# A nanobody against the putative mRNA interferase YoeB

Target sequence: MSQKTKLQNKKAATENAQVSFTTIGWEDFEHWRASDTKIHAEICRLIGECMRTPFEGLGKPEPLKGDLSGYWSRRITKEHRFVYYFSAGMLTVIACRYHY

Starting nanobody (VHH): EVQLVESGGGLVQTGDSLRLSCAASGSKLNIILAAWFRQAPGKQRELVARVFGDKDILYADFAKVRFTISRDTAKQTVYLQMSSLRPEDTAVYYCAVASGIDDYWGQGTQVTVSS

Modelled complex:
């Protein structure tokens, strides 16, 4: 493996998109994993979509306003939203249960 | 460094009211989500109530009629007003807030409701 290839692999690993959850977001995610496999699967699909195209695509992504500026929302269902933050290759799941 | 401190817990009788408070101290936070959770002995932690932004409030079914979540953004404080308390409300109550990409949790305050 060339030195350039080793450096590129190290850079890619450092710059690879990462997924993290706030503890509140993780509580929501665990809730769905235990109670509704369809909603859980949709959240996983939205996570993947966010990693590919953080501000376009599935779930009708919308920027949040006011004090929530910088955060985004995608629809999971009519009643549930996927609220997230994406910057510098990192997706942070803030919440994925409820929204009225 | 940010610290959350719960207060207002204690031992009360069935039918009593309590007001829990959760104050954030240290750096000023832009709190985008605030929540109360509780954990009874031998049970998993469960959501009691939360507010997203300033008006998007959600209650667990057991809390909808009897509990009210509110916040005071200027004081960085989150409240849970509990009324008509029952023995099954006995639990440690935790405050949690999200700001930026982080969340913060308090150490919990014990609420014990006797018959």

The site on YoeB spans a helical patch (Thr23, Ile24, Glu27, Asp28), strand residues (Val83, Tyr85, Thr92, Ile94, Ala95) and loop residues (Thr22, Asp67, Leu68, Tyr71 and the tail from Arg97 to Tyr100). Numbering is sequential along each chain, not by an antibody scheme, and all mutations are in the nanobody.

The structures here are computed, and each verdict on binding comes from assessing them, not from measurement. Every trial is built on, and compared with, the best design so far.

## The target's loops

Trial 1. What does D56N do, given that Asp56 in CDR2 rests against target Tyr100?

Prediction: Binding is essentially unchanged, and the mutation is not kept. Asn56 holds that contact and adds a hydrogen bond to the backbone of target His99, apparently for little gain.

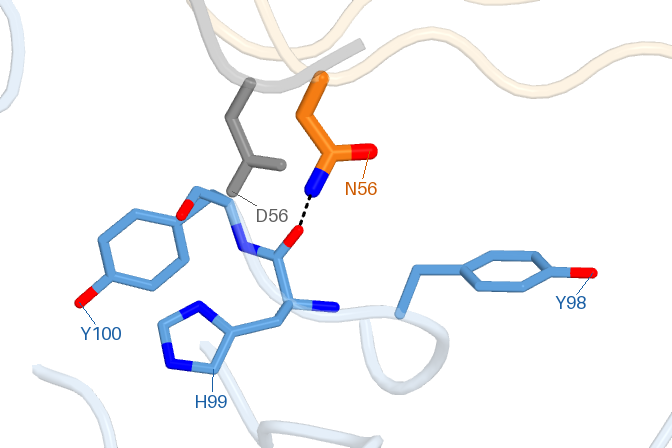
D56N beside target Tyr98, His99 and Tyr100, with the old side chain gray, the new one orange and target residues blue. Here and below, any dashes link polar atoms that lie close in one sampled model; the discussion ignores those that don't recur across predictions.

Trial 2. Asn30 in CDR1 hydrogen-bonds to the backbone of target Asp67. How does the longer amide of N30Q fare?

Prediction: No real change in binding is expected, so Asn30 stays. Gln30 makes the same bond, suggesting either length can reach, while binder Asp56 loses its packing on target Tyr100.

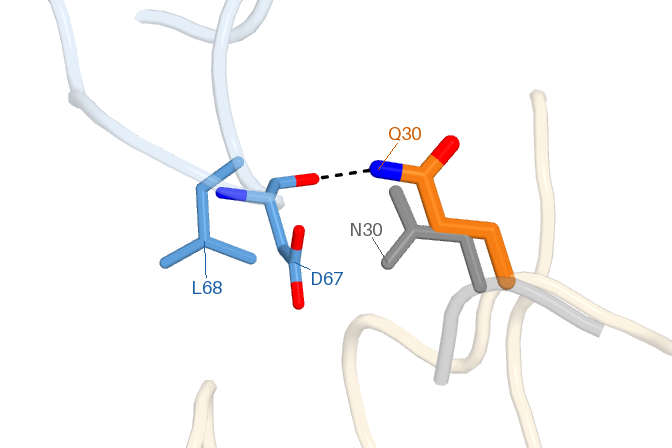
N30Q with target Asp67 and Leu68.

Trial 3. What follows from L58Y, where CDR2's Leu58 lies against target Tyr98?

Prediction: L58Y is predicted to strengthen binding and becomes the best design so far. Tyr58 still meets target Tyr98 and also hydrogen-bonds to the His99 backbone, while binder Arg50 gains packing on Tyr98. A ring tipped with a hydroxyl probably suits a tail offering both aromatic surface and polar backbone.

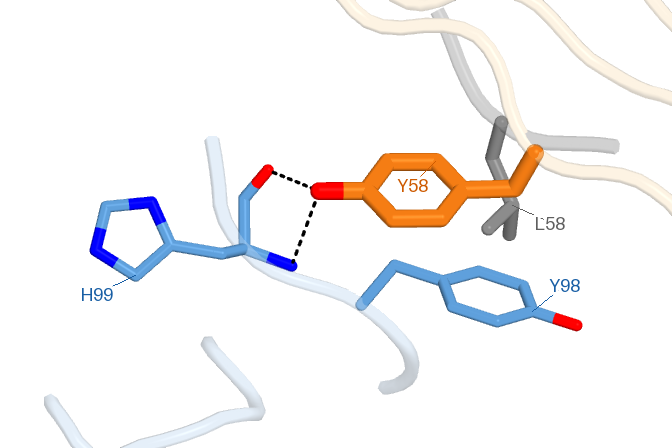
L58Y with target Tyr98 and His99.

## The helical patch and its surroundings

Trial 4. How does N30S/R50N/D103I fare? Asn30 bonds to target Asp67. Arg50 forms a salt bridge with target Asp28, bonds to the Arg97 backbone and Tyr100, and touches Tyr98. CDR3's Asp103 lies against target Thr22 and Thr23, hydrogen-bonding to Thr23 and the Ile24 backbone.

Prediction: The trio is predicted to weaken binding greatly and is dropped. No reliable complex emerges. Asparagine lacks arginine's charge and reach, and isoleucine's side chain cannot hydrogen-bond, but the blame cannot be divided.

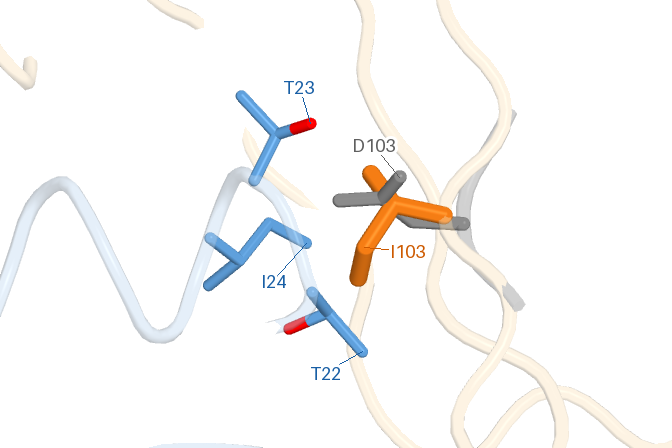
D103I with target Thr22, Thr23 and Ile24, the variant overlaid on the earlier design's pose.

Trial 5. In CDR1, Asn30 bonds to target Asp67, Ile32 contacts target Leu68 and Tyr71, and Leu33 contacts target Ile24. What does N30A/I32L/L33D do?

Prediction: Modelled binding weakens sharply, and the variant is discarded. Its placement is too uncertain to read contacts. A charge against hydrophobic target Ile24 is a plausible cause, though L33D is not tested alone.

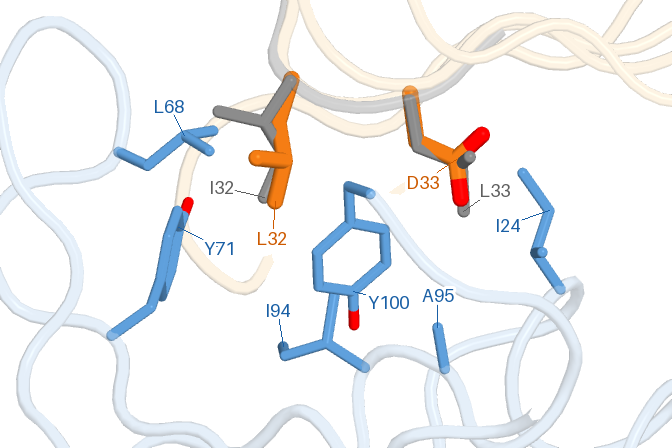
I32L and L33D near target Ile24, Leu68, Tyr71 and Ile94.

## Across the three CDRs

Trial 6. Gly100 in CDR3 hydrogen-bonds through its backbone to target Tyr71. What happens when G100K adds a side chain?

Prediction: The lysine is predicted to strengthen binding and is carried forward. It retains the backbone bond and packs against target Tyr71 and Tyr85, probably using its long hydrocarbon stem. The gain comes although binder Asn30 loses its bond to target Asp67 and binder Ile101 leaves target Tyr85 and Thr92.

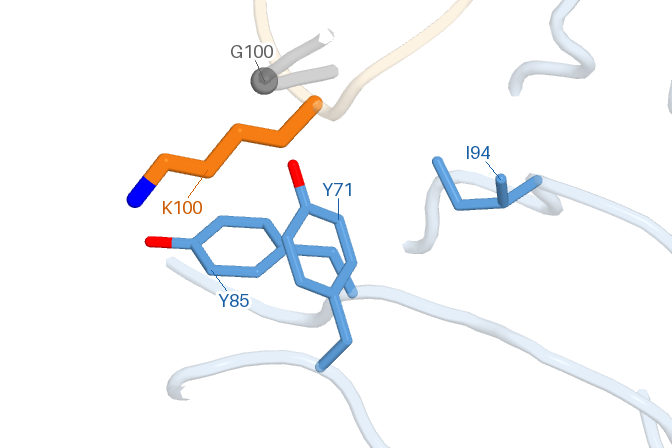
G100K with target Tyr71, Tyr85 and Ile94.

Trial 7. What about N30S/D54G/D56M? Asn30 now grazes target Tyr71, Asp54 sits near the similarly charged target Asp67, and Asp56 only brushes target Tyr100.

Prediction: This set is predicted to weaken binding severely and is left behind. Ser30 has no stable partner, Gly54 bonds through its backbone to target Asp67, and Met56 packs against target Leu68 and Tyr100. These reasonable-looking contacts do not explain the loss.

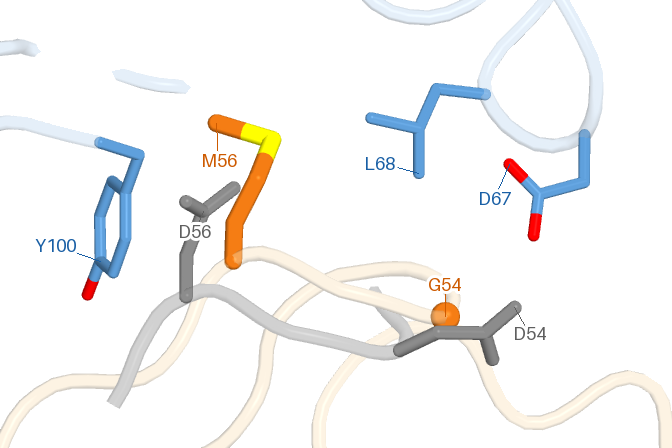
D56M and D54G with target Asp67, Leu68 and Tyr100.

Trial 8. Asn30 and Asp56 lightly touch target Tyr71 and Tyr100, respectively, while Arg50 engages target Asp28, Arg97 and Tyr98. What comes of N30T/R50S/D56L?

Prediction: Much weaker binding is expected, so none of these is kept. The model finds no dependable way to dock the variant. Losing Arg50's salt bridge is a likely contributor, though the other mutations may matter too.

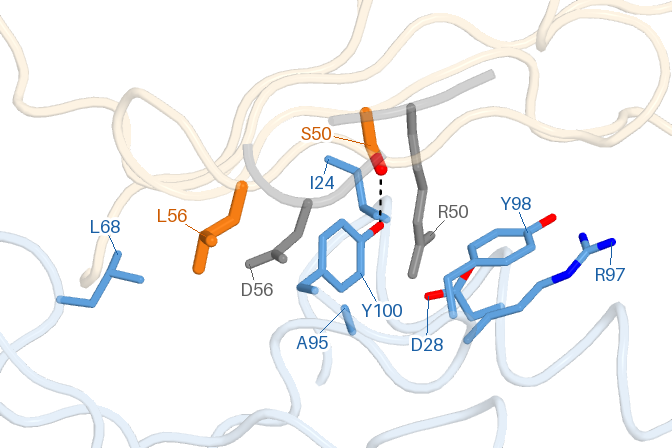
R50S and D56L near target Asp28, Arg97, Tyr98 and Tyr100.

Trial 9. Asp103 sits against target Thr22 and Thr23 and hydrogen-bonds to Thr23's side chain and backbone. How does D103E, one carbon longer, compare?

Prediction: It is predicted to weaken binding greatly, and Asp103 stays. Glu103 keeps those contacts and bonds to the target Ile24 backbone, and binder Ile101 regains target Tyr85 and Thr92. However, binder Ala35 and Ala96 lose target Ile24, and binder Leu47 loses target Tyr98. The extra length may nudge the nanobody out of its close fit.

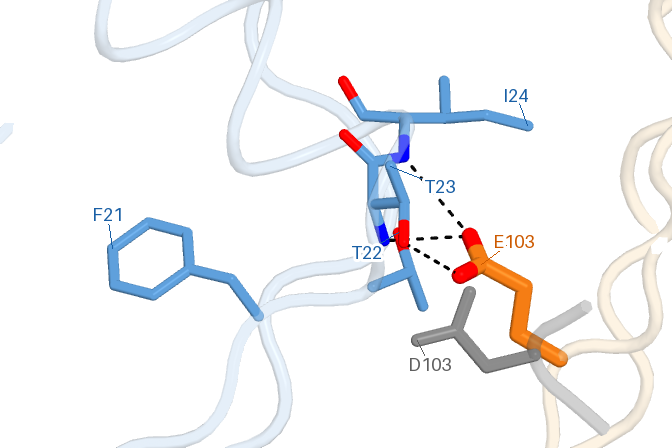
D103E with target Thr22, Thr23 and Ile24.

## CDR2 and its neighbours

Trial 10. What does I32T/F52Y/D56S do? Ile32 contacts target Leu68, Tyr71 and Ile94; Phe52 contacts target Leu64, Leu68, Val83 and Tyr100; and Asp56 skims target Tyr100.

Prediction: Together they are predicted to strengthen binding, giving a new best design so far. Thr32 packs against and hydrogen-bonds to target Tyr71. Tyr52 lies along target Ala95, Tyr98, His99 and Tyr100 and bonds to the Arg97 backbone. Ser56 touches target Tyr100 and bonds to its backbone. Nearby, binder Arg50 gains target Ile24, while binder Lys100 stops packing on target Tyr71. Each new hydroxyl may help by finding a polar partner, but none can be credited alone.

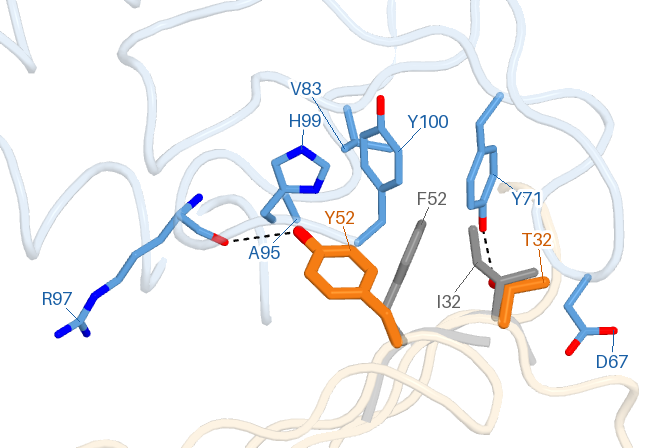
F52Y and I32T with target Tyr71, Ala95, Arg97, His99 and Tyr100.

Trial 11. Asn30 has no lasting target contact, Gly53 grazes target Asp67 and Leu68, and Asp54 remains near Asp67. What is the effect of N30S/G53W/D54G?

Prediction: Computed binding stays about level, and the set is not adopted. Ser30 and Gly54 find no regular partner, and Trp53 only brushes target Asp67. Binder Tyr52 gains target Leu68 but loses Ala95 and its Arg97 bond. The tolerance of N30S and D54G here casts suspicion on Met56 in trial 7, although the background differs.

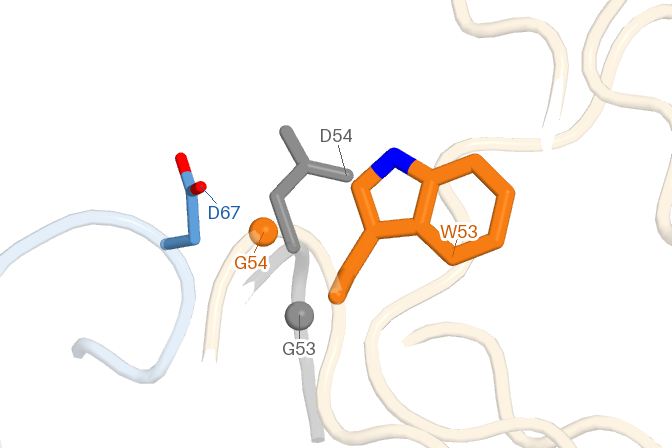
G53W and D54G with target Asp67.

Trial 12. Lys55 makes no consistent contact with the target. What does K55G do?

Prediction: The mutation is predicted to weaken binding, so Lys55 remains. Gly55 also has no stable contact, but binder Tyr52 trades target Ala95 and its Arg97 bond for Leu68, and binder Arg50 loses target Ile24. Glycine may loosen the loop, though the same shifts occur in trial 11 without a penalty.

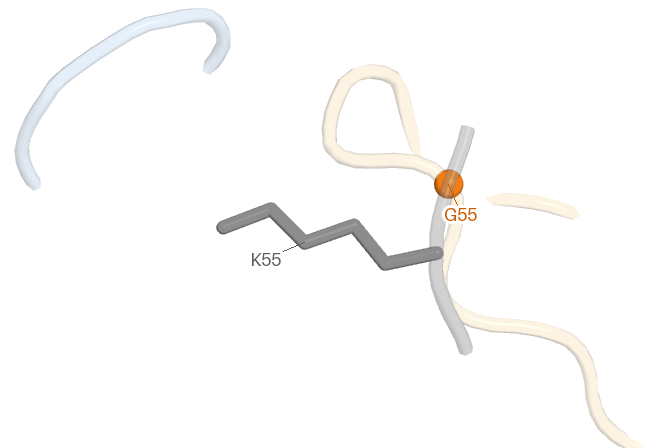
K55G, with no target residue close enough to be drawn.

Trial 13. How does R50S/G53K/S56N fare? Arg50 engages target Ile24, Asp28 and Arg97, Gly53 skims target Asp67 and Leu68, and Ser56 bonds to target Tyr100.

Prediction: Expect far weaker binding; the variant is rejected. No trustworthy binding arrangement appears, as with the earlier variants lacking Arg50. That pattern points to the arginine without isolating it.

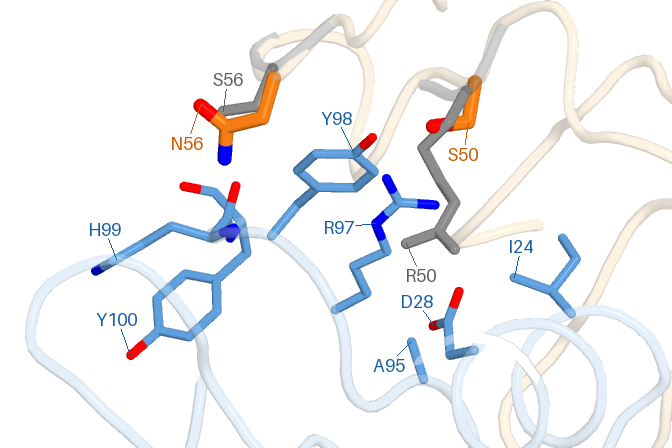
R50S and S56N near target Asp28, Arg97 and Tyr100, the variant overlaid on the earlier design's pose.

Trial 14. Asp54 places a negative charge near target Asp67. What does D54G do on its own?

Prediction: It is predicted to weaken binding and is not kept. Gly54 has no firm contact, binder Tyr52 loses its bond to target Arg97, and binder Arg50 and Ala96 lose target Ile24 and Thr23, respectively. Any relief of repulsion may be outweighed by a change in the loop, which the other mutations of trial 11 might offset.

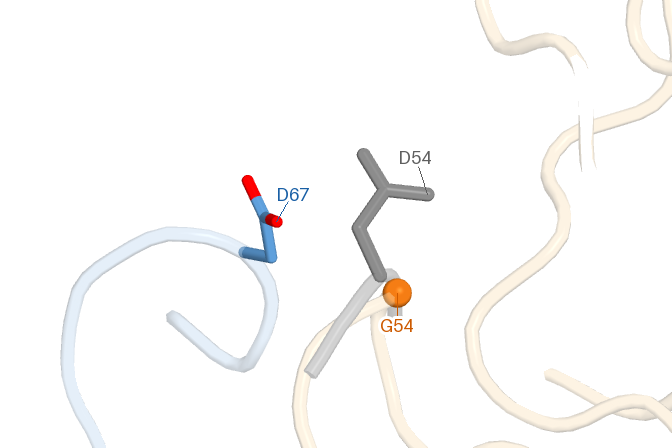
D54G with target Asp67.

## Side-chain shape along the interface

Trial 15. Leu33 touches target Ile24 and Ile94. What happens with its isomer, in L33I?

Prediction: Modelled binding weakens, so leucine stays. Ile33 keeps target Ile24 but loses Ile94, while neighbouring contacts shuffle. Branching nearer the backbone probably fits this hydrophobic spot less well.

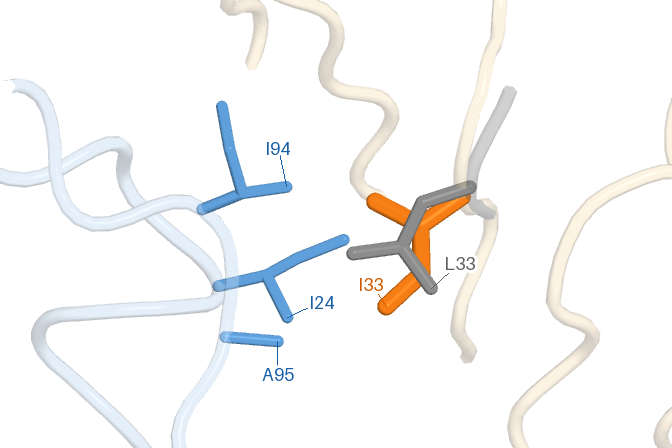
L33I with target Ile24, Ile94 and Ala95.

Trial 16. Gly53 lightly contacts target Asp67 and Leu68. What does the added methyl of G53A do?

Prediction: G53A is predicted to weaken binding and is set aside. Ala53 grazes the same residues, while binder Tyr52 loses target Ala95 and its Arg97 bond. Simple crowding is an unconvincing explanation, since Trp53 is tolerated alongside Gly54 in trial 11. The two positions may jointly shape the loop.

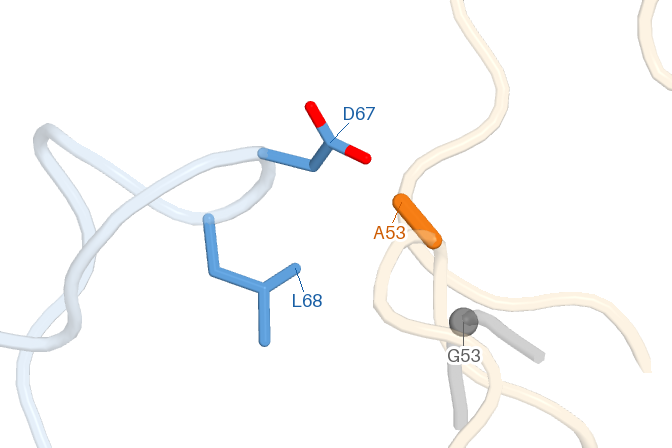
G53A with target Asp67 and Leu68.

Trial 17. Lys100 bonds through its backbone to target Tyr71. How does K100R compare?

Prediction: Binding is predicted to hold steady, and lysine is retained. Arg100 makes the same backbone bond, and binder Arg50 loses target Ile24. Either long, basic side chain seems acceptable.

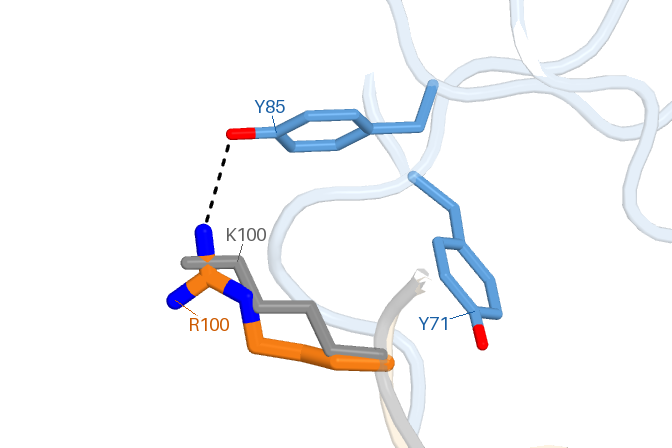
K100R with target Tyr71 and Tyr85.

## What this target wants

The best design overall comes from trial 10 and carries I32T/F52Y/D56S/L58Y/G100K. It is predicted to bind far more strongly than the start, with a confidently modelled interface.

Final nanobody: EVQLVESGGGLVQTGDSLRLSCAASGSKLNITLAAWFRQAPGKQRELVARVYGDKSIYYADFAKVRFTISRDTAKQTVYLQMSSLRPEDTAVYYCAVASKIDDYWGQGTQVTVSS

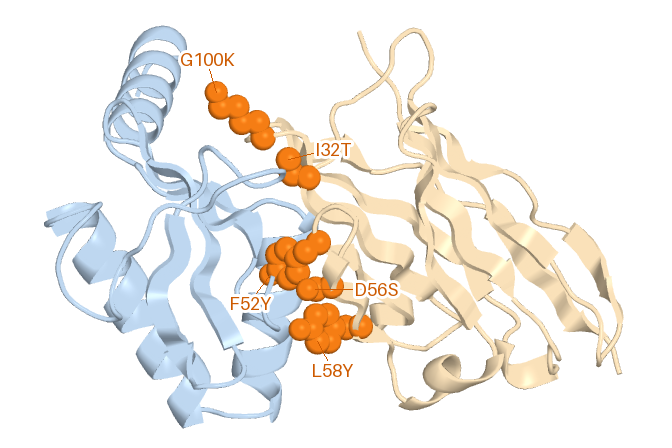
The final complex, with the target pale blue, the nanobody pale orange and side chains that differ from the start as orange spheres.

At the helical patch, the predictions favor hydrophobic cover for target Ile24, supplied by binder Leu33, Ala35, Phe37 and Ala96. Binder Arg45 and Arg50 pair with target Glu27 and Asp28, and the short Asp103 bonds to target Thr23. Of these, only Leu33 and Asp103 are tested singly, and even close substitutes are disfavored.

Along the target's tail, the predictions favor side chains that both pack and hydrogen-bond to backbone: binder Tyr58, and Tyr52 with Ser56. Near target Tyr71, they favor lysine or arginine at binder position 100, along with Thr32, whose support comes only in combination with Tyr52 and Ser56. Binder position 30 appears more forgiving.

The predictions argue against lengthening binder Asp103, changing Leu33's branching and, less directly, removing Arg50 or putting a charge at position 33. They also disfavor the single mutations G53A, D54G and K55G, in a stretch of CDR2 that seems to matter despite scarcely touching the target.